Scientist: How does a nanobody hold on to a surface where acidic side chains and asparagines surround a small hydrophobic patch? That is the problem posed by this mostly helical site on the DNA mimic protein DMP19 C-terminal domain-containing protein from Prosthecobacter.

The target sequence is: MIPILSIQGLDLEDPYFIFKLADRIAESVNVDDTPESAERLQALPQPWRYIAPLVAYYNEVNNGGHHQYFWNTQGVYRDLVAEGLKYYRAEAFERNYDEALRLYRPDLYDIAQGASYEAYDQASRADRFDQQDRCFYATRPKLTEVLSKEVREGKDGYQ

The starting nanobody, numbered sequentially along its chain, is: QVQLQESGGGLVQTGGSLRLSCKASGRLSDYKLAAWSRQAPGKQREFVASISRNGRLTYYSGSVKGRFTVSRDNAKETVYLQMNDLKPEDSAVYYCAASPFLFASVKEEDVYYWGRGTQVTVSS

The predicted pose of the binder on its target:
């Protein structure tokens, strides 16, 4: 059964509506950053499946860069974020994310693939994603603003 | 509006442990995210850890992952930060925060309610 999701009750003029929408989606499918939660997101219709992982990506990079994003999520949402950036036509973010994916190493960030705290700390000190982090922070409009605009313009598909 | 009061800071030796507590003046369960940040002298405030309302999502900065554990007890209106294997670079004022949003960045300061902070000093 496909979950019933809607933007009803959200004020589309609220500057924080995209965070509220991401919360609603994440709570409805019990996002917990496991492969199973990625599967639950993939089961949603396309206008819904990308919003929570994209907002989580935005917040993780703002909190600690692409190193933190990959480490905290264990790479679970790599494909969902890439697909979502394309779906919402966030081209500058998509190009930057593609570069970050070329630098991603599961042996540095995914414990099941052999990562360790020590390896992660060494990779972090080497500024592996320094350019991608700076690009992310400098890009305008911000990712959440891009998402907000696309959701407003396509609001009939989110009913 | 929630008011937050941190406690449990102090002086500790390198390798030691501390447990910080953050008591909320209202219902912590009204806030989807609780977080800890820290600020050392002359540095900007940085993210430390966060935990969702139901506890299923926990995030840590790379500098503390594996050493610190965030938890929350909604019945006691309290958020905790267990800090193990402390290092001199962990010395800072630690701030508790709460947000109505599940996904909130410390760079979006106006989406958080912040506590007054508690000092942690790790001596060599």
């Amino acid at each position: 059964m496909i979950p019933i999701l809607s933007i009803q009750g959200l004020d589309l003029e609220d500057p924080y509506f995209i965070f509220k929408l991401a919360d609603r989606i994440a709570e409805s499918v019990n996002v917990d950053d496991t492969p199973e939660s990625a599967e639950r997101l993939q089961a949603l219709p396309q206008p819904w499946r990308y919003i929570a992982p994209l907002v989580a990506y935005y917040n993780e990079v703002n909190n600690g860069g692409h190193h933190q994003y990959f480490w905290n999520t264990q790479g679970v949402y790599r494909d969902l974020v890439a697909e979502g950036l394309k779906y919402y036509r966030a081209e500058a973010f998509e190009r930057n994310y593609d570069e970050a994916l070329r630098l991603y190493r599961p042996d540095l960030y995914d414990i099941a693939q052999g990562a360790s705290y020590e390896a992660y700390d060494q990779a972090s000190r080497a500024d592996r994603f320094d350019q991608q982090d700076r690009c992310f922070y400098a890009t305008r409009p911000k990712l959440t603003e891009v998402l907000s605009k696309e959701v407003r313009e396509g609001k009939d598909g989110y009913q | 509006q929630v008011q937050l009061q941190e406690s449990g800071g102090g002086l500790v030796q390198t390798g030691g442990s501390l447990r910080l507590s953050c008591k909320a003046s209202g219902r912590l369960s009204d806030y989807k995210l609780a977080a800890w940040s820290r600020q050392a002298p002359g540095k900007q405030r940085e993210f430390v850890a966060s935990i969702s309302r139901n506890g299923r999502l926990t995030y840590y900065s790379g500098s503390v992952k594996g050493r610190f554990t965030v938890s929350r007890d909604n019945a006691k209106e309290t958020v905790y930060l267990q800090m193990n294997d402390l290092k001199p670079e962990d010395s800072a004022v630690y701030y508790c925060a709460a947000s109505p949003f599940l996904f909130a960045s410390v760079k979006e300061e106006d989406v958080y309610y912040w506590g007054r902070g508690t000092q942690v000093t790790v001596s060599s």

Colleague: It has to bury the nonpolar surface while finding partners for polar groups that lose their water. The structures and binding changes here are all computer predictions, not measurements.

Scientist: The first step makes two replacements in the binder, K32N and S105Q. What happens?

Colleague: Lys32 in CDR1 forms salt bridges with the target's Asp23 and Glu27, while Ser105 in CDR3 rests against target Asn59 and hydrogen bonds to Asn63. Predicted affinity decreases sharply, and the binder can no longer be placed reliably. Asparagine gives up the positive charge and glutamine needs more room than serine, so either could be responsible.

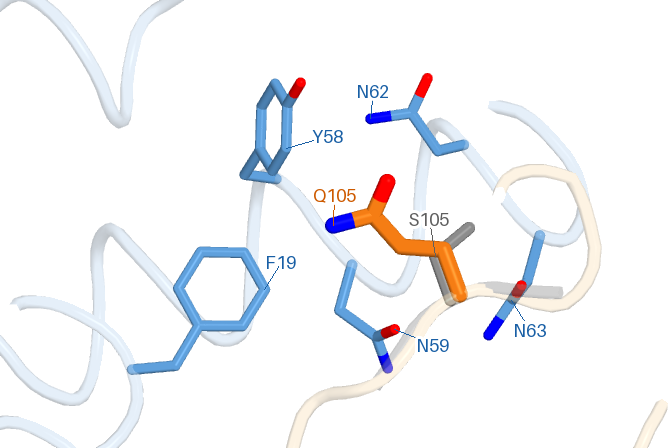
S105Q is shown near target Asn59, Asn62 and Asn63, with the old side chain gray, the new one orange and the target's residues blue. The close-ups each come from a single predicted structure, whose polar contacts are dashed; the discussion ignores those that don't recur across predictions.

Scientist: Back on the starting design, what about L102W with F103L?

Colleague: Both are in CDR3. Leu102 makes a backbone hydrogen bond to target Asp23. Phe103 makes one to target Asn59 and covers the hydrophobic patch at Ala22, Ala26, Val55 and Ala56. The pair is predicted to be severely damaging, with no dependable binding arrangement. Leucine may underfill the patch, or tryptophan may crowd its surroundings.

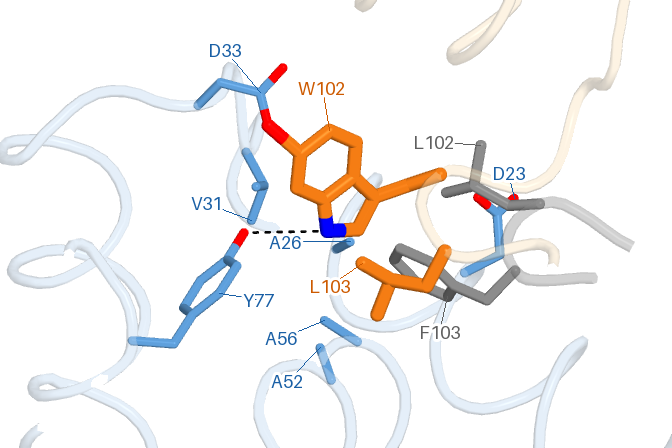
L102W and F103L appear with target residues including Asp23, Ala26, Val31 and Ala56.

Scientist: And F101L together with F103G?

Colleague: Phe101, also in CDR3, lies against the target's Tyr16, Phe19 and Lys20, while Phe103 occupies that patch. This variant underperforms badly in silico, and its position on the target is uncertain. Both aromatic rings are gone and glycine may loosen the loop, though these effects cannot be separated.

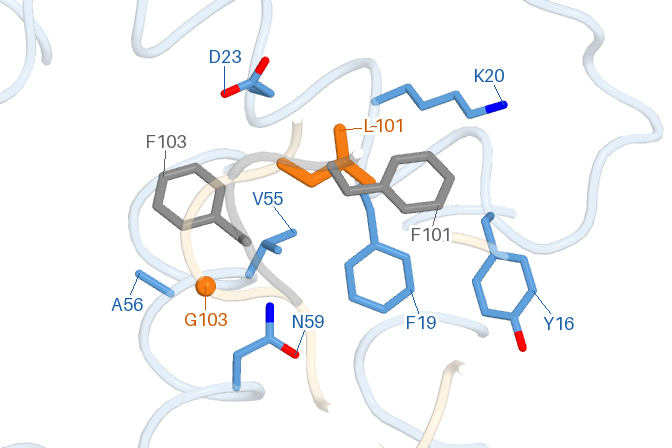
F101L and F103G appear with target residues including Tyr16, Phe19, Val55 and Ala56.

Scientist: What does F101E do alone?

Colleague: It replaces the ring that meets target Tyr16, Phe19 and Lys20, and is expected to reduce affinity greatly. No reliable complex emerges. Glutamate could in principle pair with the lysine, but a charged group is probably a poor substitute for a ring against aromatic neighbours.

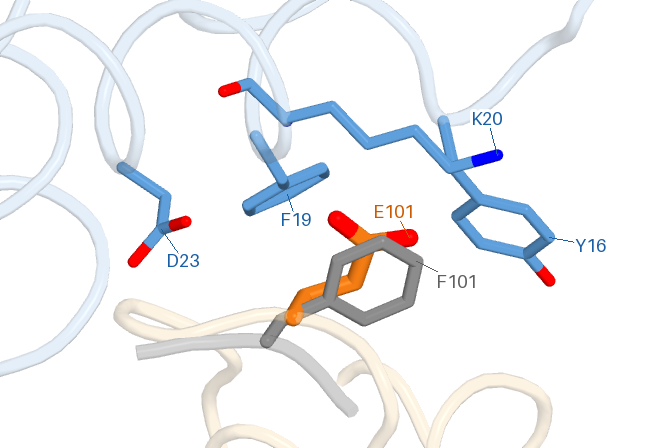
F101E is shown beside target Tyr16, Phe19, Lys20 and Asp23.

Scientist: How does V106A fare?

Colleague: Val106 in CDR3 holds target Asn63 through a backbone hydrogen bond. The replacement is expected to hurt. Alanine keeps that bond, and binder Ser105 and Lys107 gain contact with target Asn62 and Tyr137 respectively, while binder Lys32 loses its packing against target Glu27. The contacts give no clear explanation, although valine's branched side chain may help shape the loop.

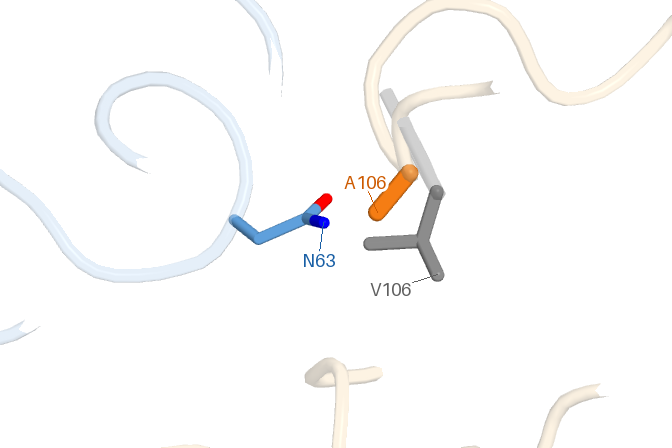
V106A is shown next to target Asn63.

Scientist: What about K32D?

Colleague: Binder Lys32 is the partner of the target's Asp23 and Glu27. Predicted affinity decreases steeply, leaving no trustworthy picture of the contacts. The likely cause is that aspartate removes the salt bridges and brings a negative charge to an already acidic spot.

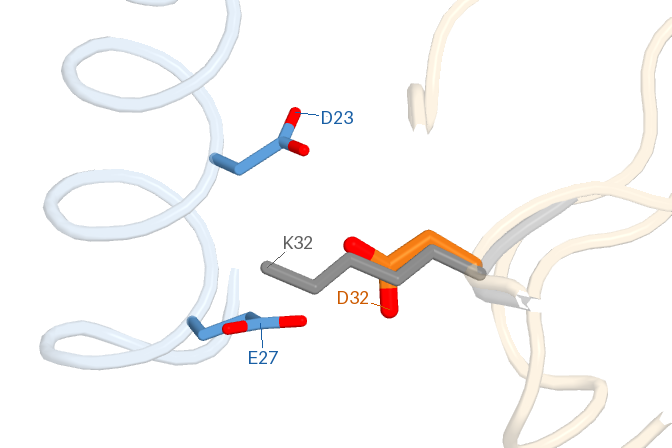
K32D is laid onto the earlier design's pose, beside target Asp23 and Glu27.

Scientist: The next step is D110W. What does that position do?

Colleague: Asp110 in CDR3 hydrogen bonds to target Tyr16. Tryptophan there is predicted to be highly damaging, and the complex becomes uncertain. An indole cannot accept a hydrogen bond as a carboxylate does, and its bulk may also disturb the loop.

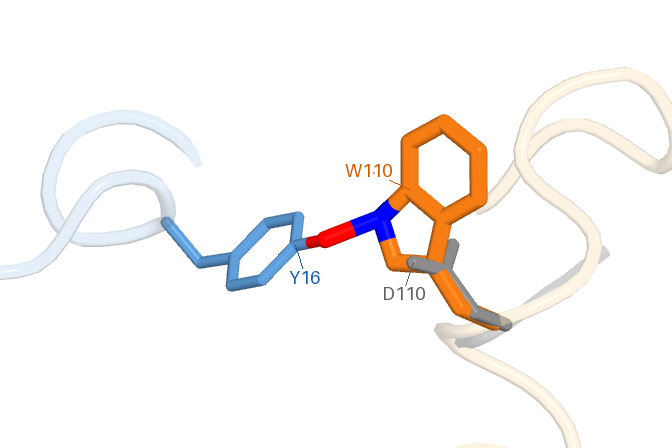
D110W is shown with target Tyr16.

Scientist: Moving to CDR2, what happens with L57G?

Colleague: Leu57 leans on Asp32 and Asp33 in a target loop. The variant underperforms by a wide margin in silico, with no settled placement. Glycine removes the side chain that makes those contacts and frees the backbone, and both may be costly.

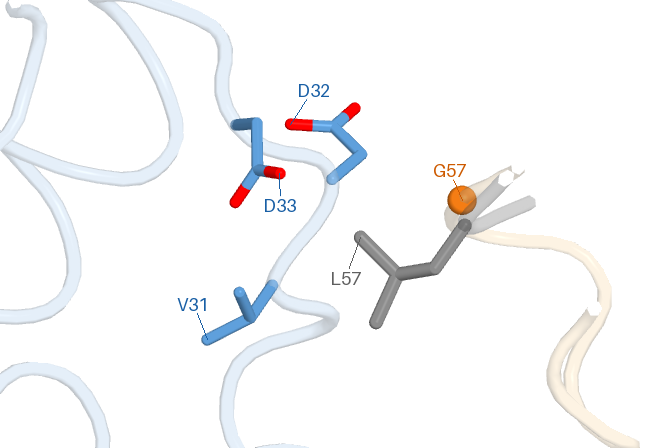
L57G is laid onto the earlier design's pose, near target Val31, Asp32 and Asp33.

Scientist: And S105Y combined with E108R?

Colleague: Ser105 meets target Asn59 and Asn63. Glu108, further along CDR3, hydrogen bonds to target Tyr58 and forms a salt bridge with Lys142. Together the replacements are expected to hurt greatly, and their contacts cannot be read with confidence. Tyrosine may be too large, and arginine may repel the target's lysine, but this step isolates neither.

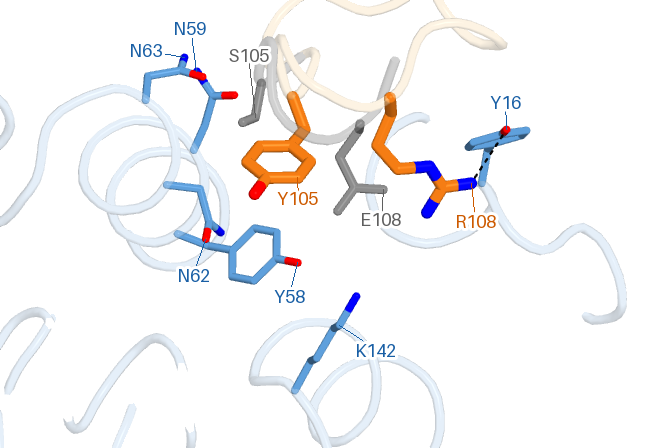
S105Y and E108R appear with target residues including Tyr58, Asn59, Asn63 and Lys142.

Scientist: What does L57M do?

Colleague: It exchanges the leucine against target Asp32 and Asp33 for another hydrophobic residue of similar size. Predicted affinity decreases sharply, without a convincing bound arrangement. Since glycine and methionine both fare poorly, the position may depend on leucine's branched shape.

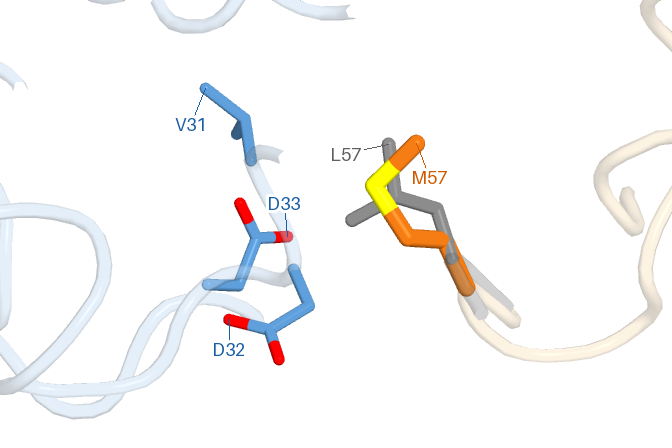
L57M is shown near target Val31, Asp32 and Asp33.

Scientist: How about K32H?

Colleague: This puts an imidazole in place of the amine that pairs with target Asp23 and Glu27. It is expected to reduce affinity greatly, and the binder's placement is unresolved. Histidine is shorter and mostly uncharged at neutral pH. Along with the aspartate and asparagine variants, that suggests a need for positive charge on a long side chain.

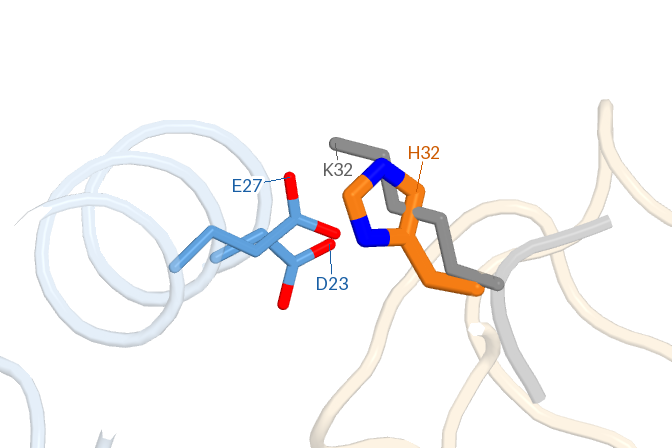
K32H is shown beside target Asp23 and Glu27.

Scientist: What happens with S105V alone?

Colleague: Serine touches target Asn59 and hydrogen bonds to Asn63. The valine variant underperforms in silico. Val105 contacts target Tyr58, Asn59 and Asn62, but the hydrogen bond is gone and binder Lys107 no longer rests against Asn62. A larger, branched side chain may fit awkwardly among these polar groups, even though it touches more of them.

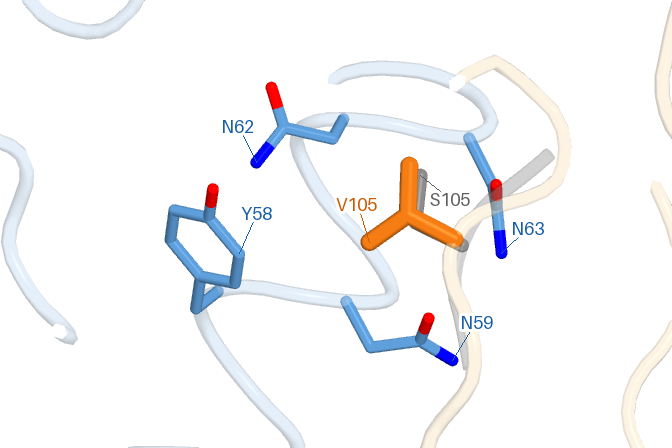
S105V is shown among target Tyr58, Asn59, Asn62 and Asn63.

Scientist: And R56Y?

Colleague: Arg56 in CDR2 only grazes the target's Asn30 and Asp32. The replacement is predicted to be damaging, so the starting sequence remains the best design so far. Tyrosine just brushes Asp32. Losing a positive charge near an acidic loop could matter even without close contact.

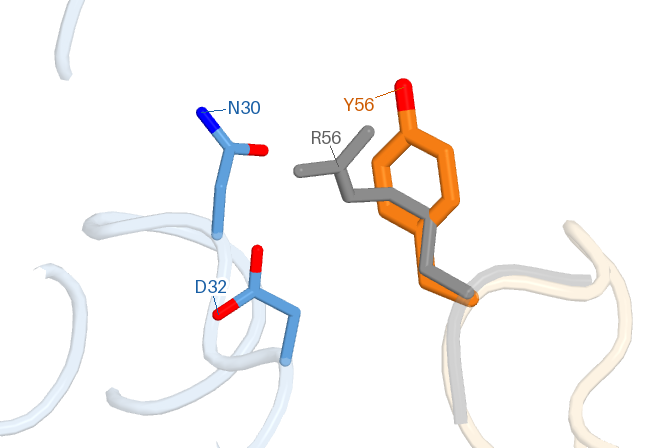
R56Y is shown near target Asn30 and Asp32.

Scientist: What about F103W?

Colleague: Phe103 covers target Ala22, Ala26, Val55 and Ala56, with a backbone hydrogen bond to Asn59. Predicted affinity increases, and this becomes the best design so far. Tryptophan keeps those nonpolar contacts, reaches target Val31 and Ala52, and lies against Asn59, though the bond to it is not seen here. Binder Ala104 also gains a backbone hydrogen bond to target Asn63. The patch is lined with small side chains, so it probably has room that the larger ring fills better.

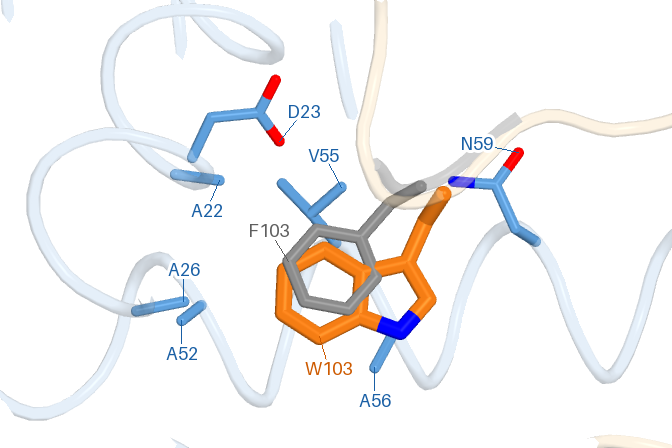
F103W appears with target residues including Ala22, Ala26, Ala52, Val55 and Ala56.

Scientist: With Trp103 in place, what do R56K and S105A do?

Colleague: In this design, Arg56 lies against target Asp32 and forms a salt bridge with it, while Ser105 makes a backbone hydrogen bond to target Asn59. The pair is expected to enhance affinity, and both are carried forward. Lys56 still touches Asp32, without the salt bridge, and Ala105 keeps the backbone bond. Binder Glu108 loses its salt bridge to target Lys142. These contacts do not explain the gain, and neither replacement can take the credit alone, although one preserves positive charge and the other small size.

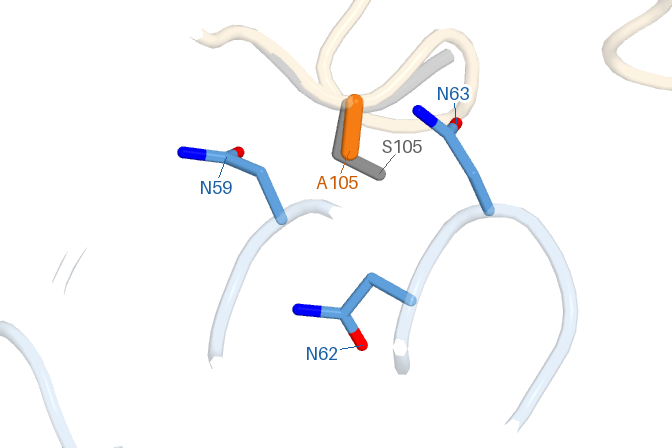
S105A is shown with target Asn59, Asn62 and Asn63.

Scientist: From there, how do A104S and E108L fare?

Colleague: Ala104 has its backbone bond to target Asn63, and Glu108 both touches and hydrogen bonds to target Tyr58. The variant greatly underperforms the best design so far in silico, and no binding geometry is dependable. Leucine's side chain cannot make that hydrogen bond, and serine adds a hydroxyl that may lack a partner. Either could contribute.

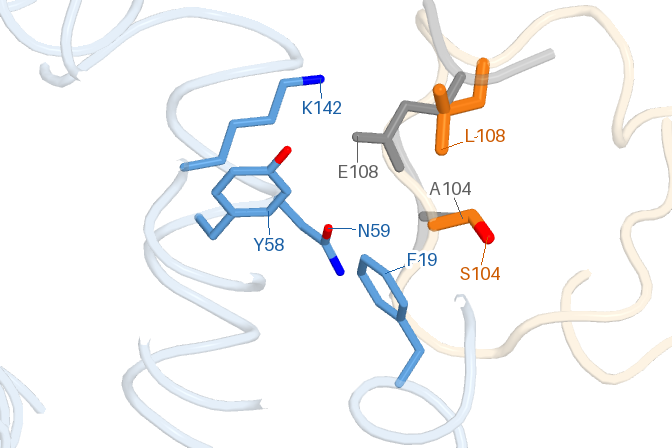
A104S and E108L appear with target Phe19, Tyr58, Asn59 and Lys142.

Scientist: What does V111Y do?

Colleague: Val111 in CDR3 sits against target Tyr16. The replacement is expected to hurt severely. Tyrosine keeps that contact and reaches target Phe19, but binder Ala104 loses its backbone bond to target Asn63. The larger ring may shift the loop, gaining local contact at the expense of the fit elsewhere.

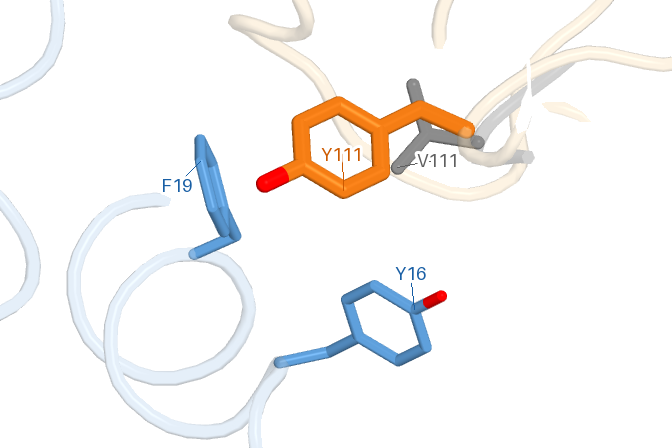
V111Y is shown beside target Tyr16 and Phe19.

Scientist: And G55E?

Colleague: Gly55 in CDR2 has no consistent contact with the target. Glutamate is predicted to be advantageous and is kept. It makes no lasting contact either, and binder Trp103 loses touch with target Ala22, so the contacts leave the gain unexplained. An effect on the shape of CDR2 is one possibility.

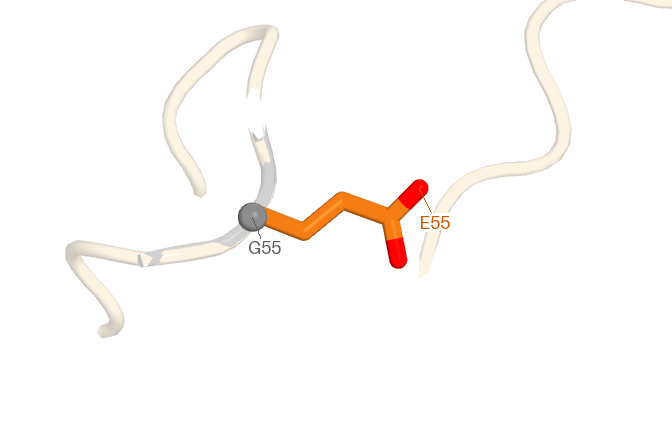
G55E is shown with no target residue close enough to be drawn.

Scientist: Which design is best overall?

Colleague: The one carrying G55E, R56K, F103W and S105A. It far outperforms the starting design in silico, and its interface is predicted with confidence.

Its sequence is: QVQLQESGGGLVQTGGSLRLSCKASGRLSDYKLAAWSRQAPGKQREFVASISRNEKLTYYSGSVKGRFTVSRDNAKETVYLQMNDLKPEDSAVYYCAASPFLWAAVKEEDVYYWGRGTQVTVSS

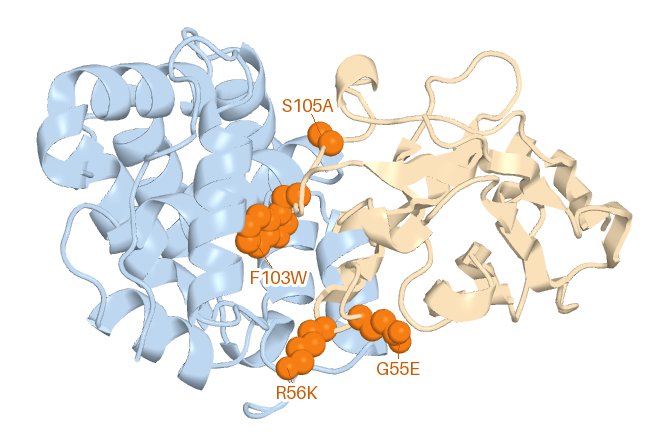
The whole final complex is shown with the target pale blue, the binder pale orange and the side chains that differ from the start as orange spheres.

Scientist: So what does this target want from a binder?

Colleague: The predictions favor an aromatic core in CDR3, with Phe101 against target Tyr16, Phe19 and Lys20, and Trp103 in the patch around target Ala26, Val31, Ala52 and Ala56. Beside it they favor Lys32, whose long, positive side chain reaches target Asp23 and Glu27. At the target's acidic loop, they prefer leucine at binder position 57 and a positive residue at 56. Glutamate at 55 is also favored, for no evident reason.

Binder residues 102 to 106 make backbone hydrogen bonds to target Asp23, Asn59 and Asn63, and that stretch appears to fit best with a small residue at 105 and valine at 106. Binder Glu108 keeps its hydrogen bond to target Tyr58, though its own importance is never isolated. Binder Phe47, Arg53, Tyr59, Tyr60, Lys65 and Lys107 also make contacts, but their preferences are untested.

The predictions argue against removing the charge at binder position 32, giving up the aromatic rings, or putting bulky residues at 105, 110 or 111. Among these replacements, a larger ring is expected to help only at 103, where the target seems to have hydrophobic space to fill.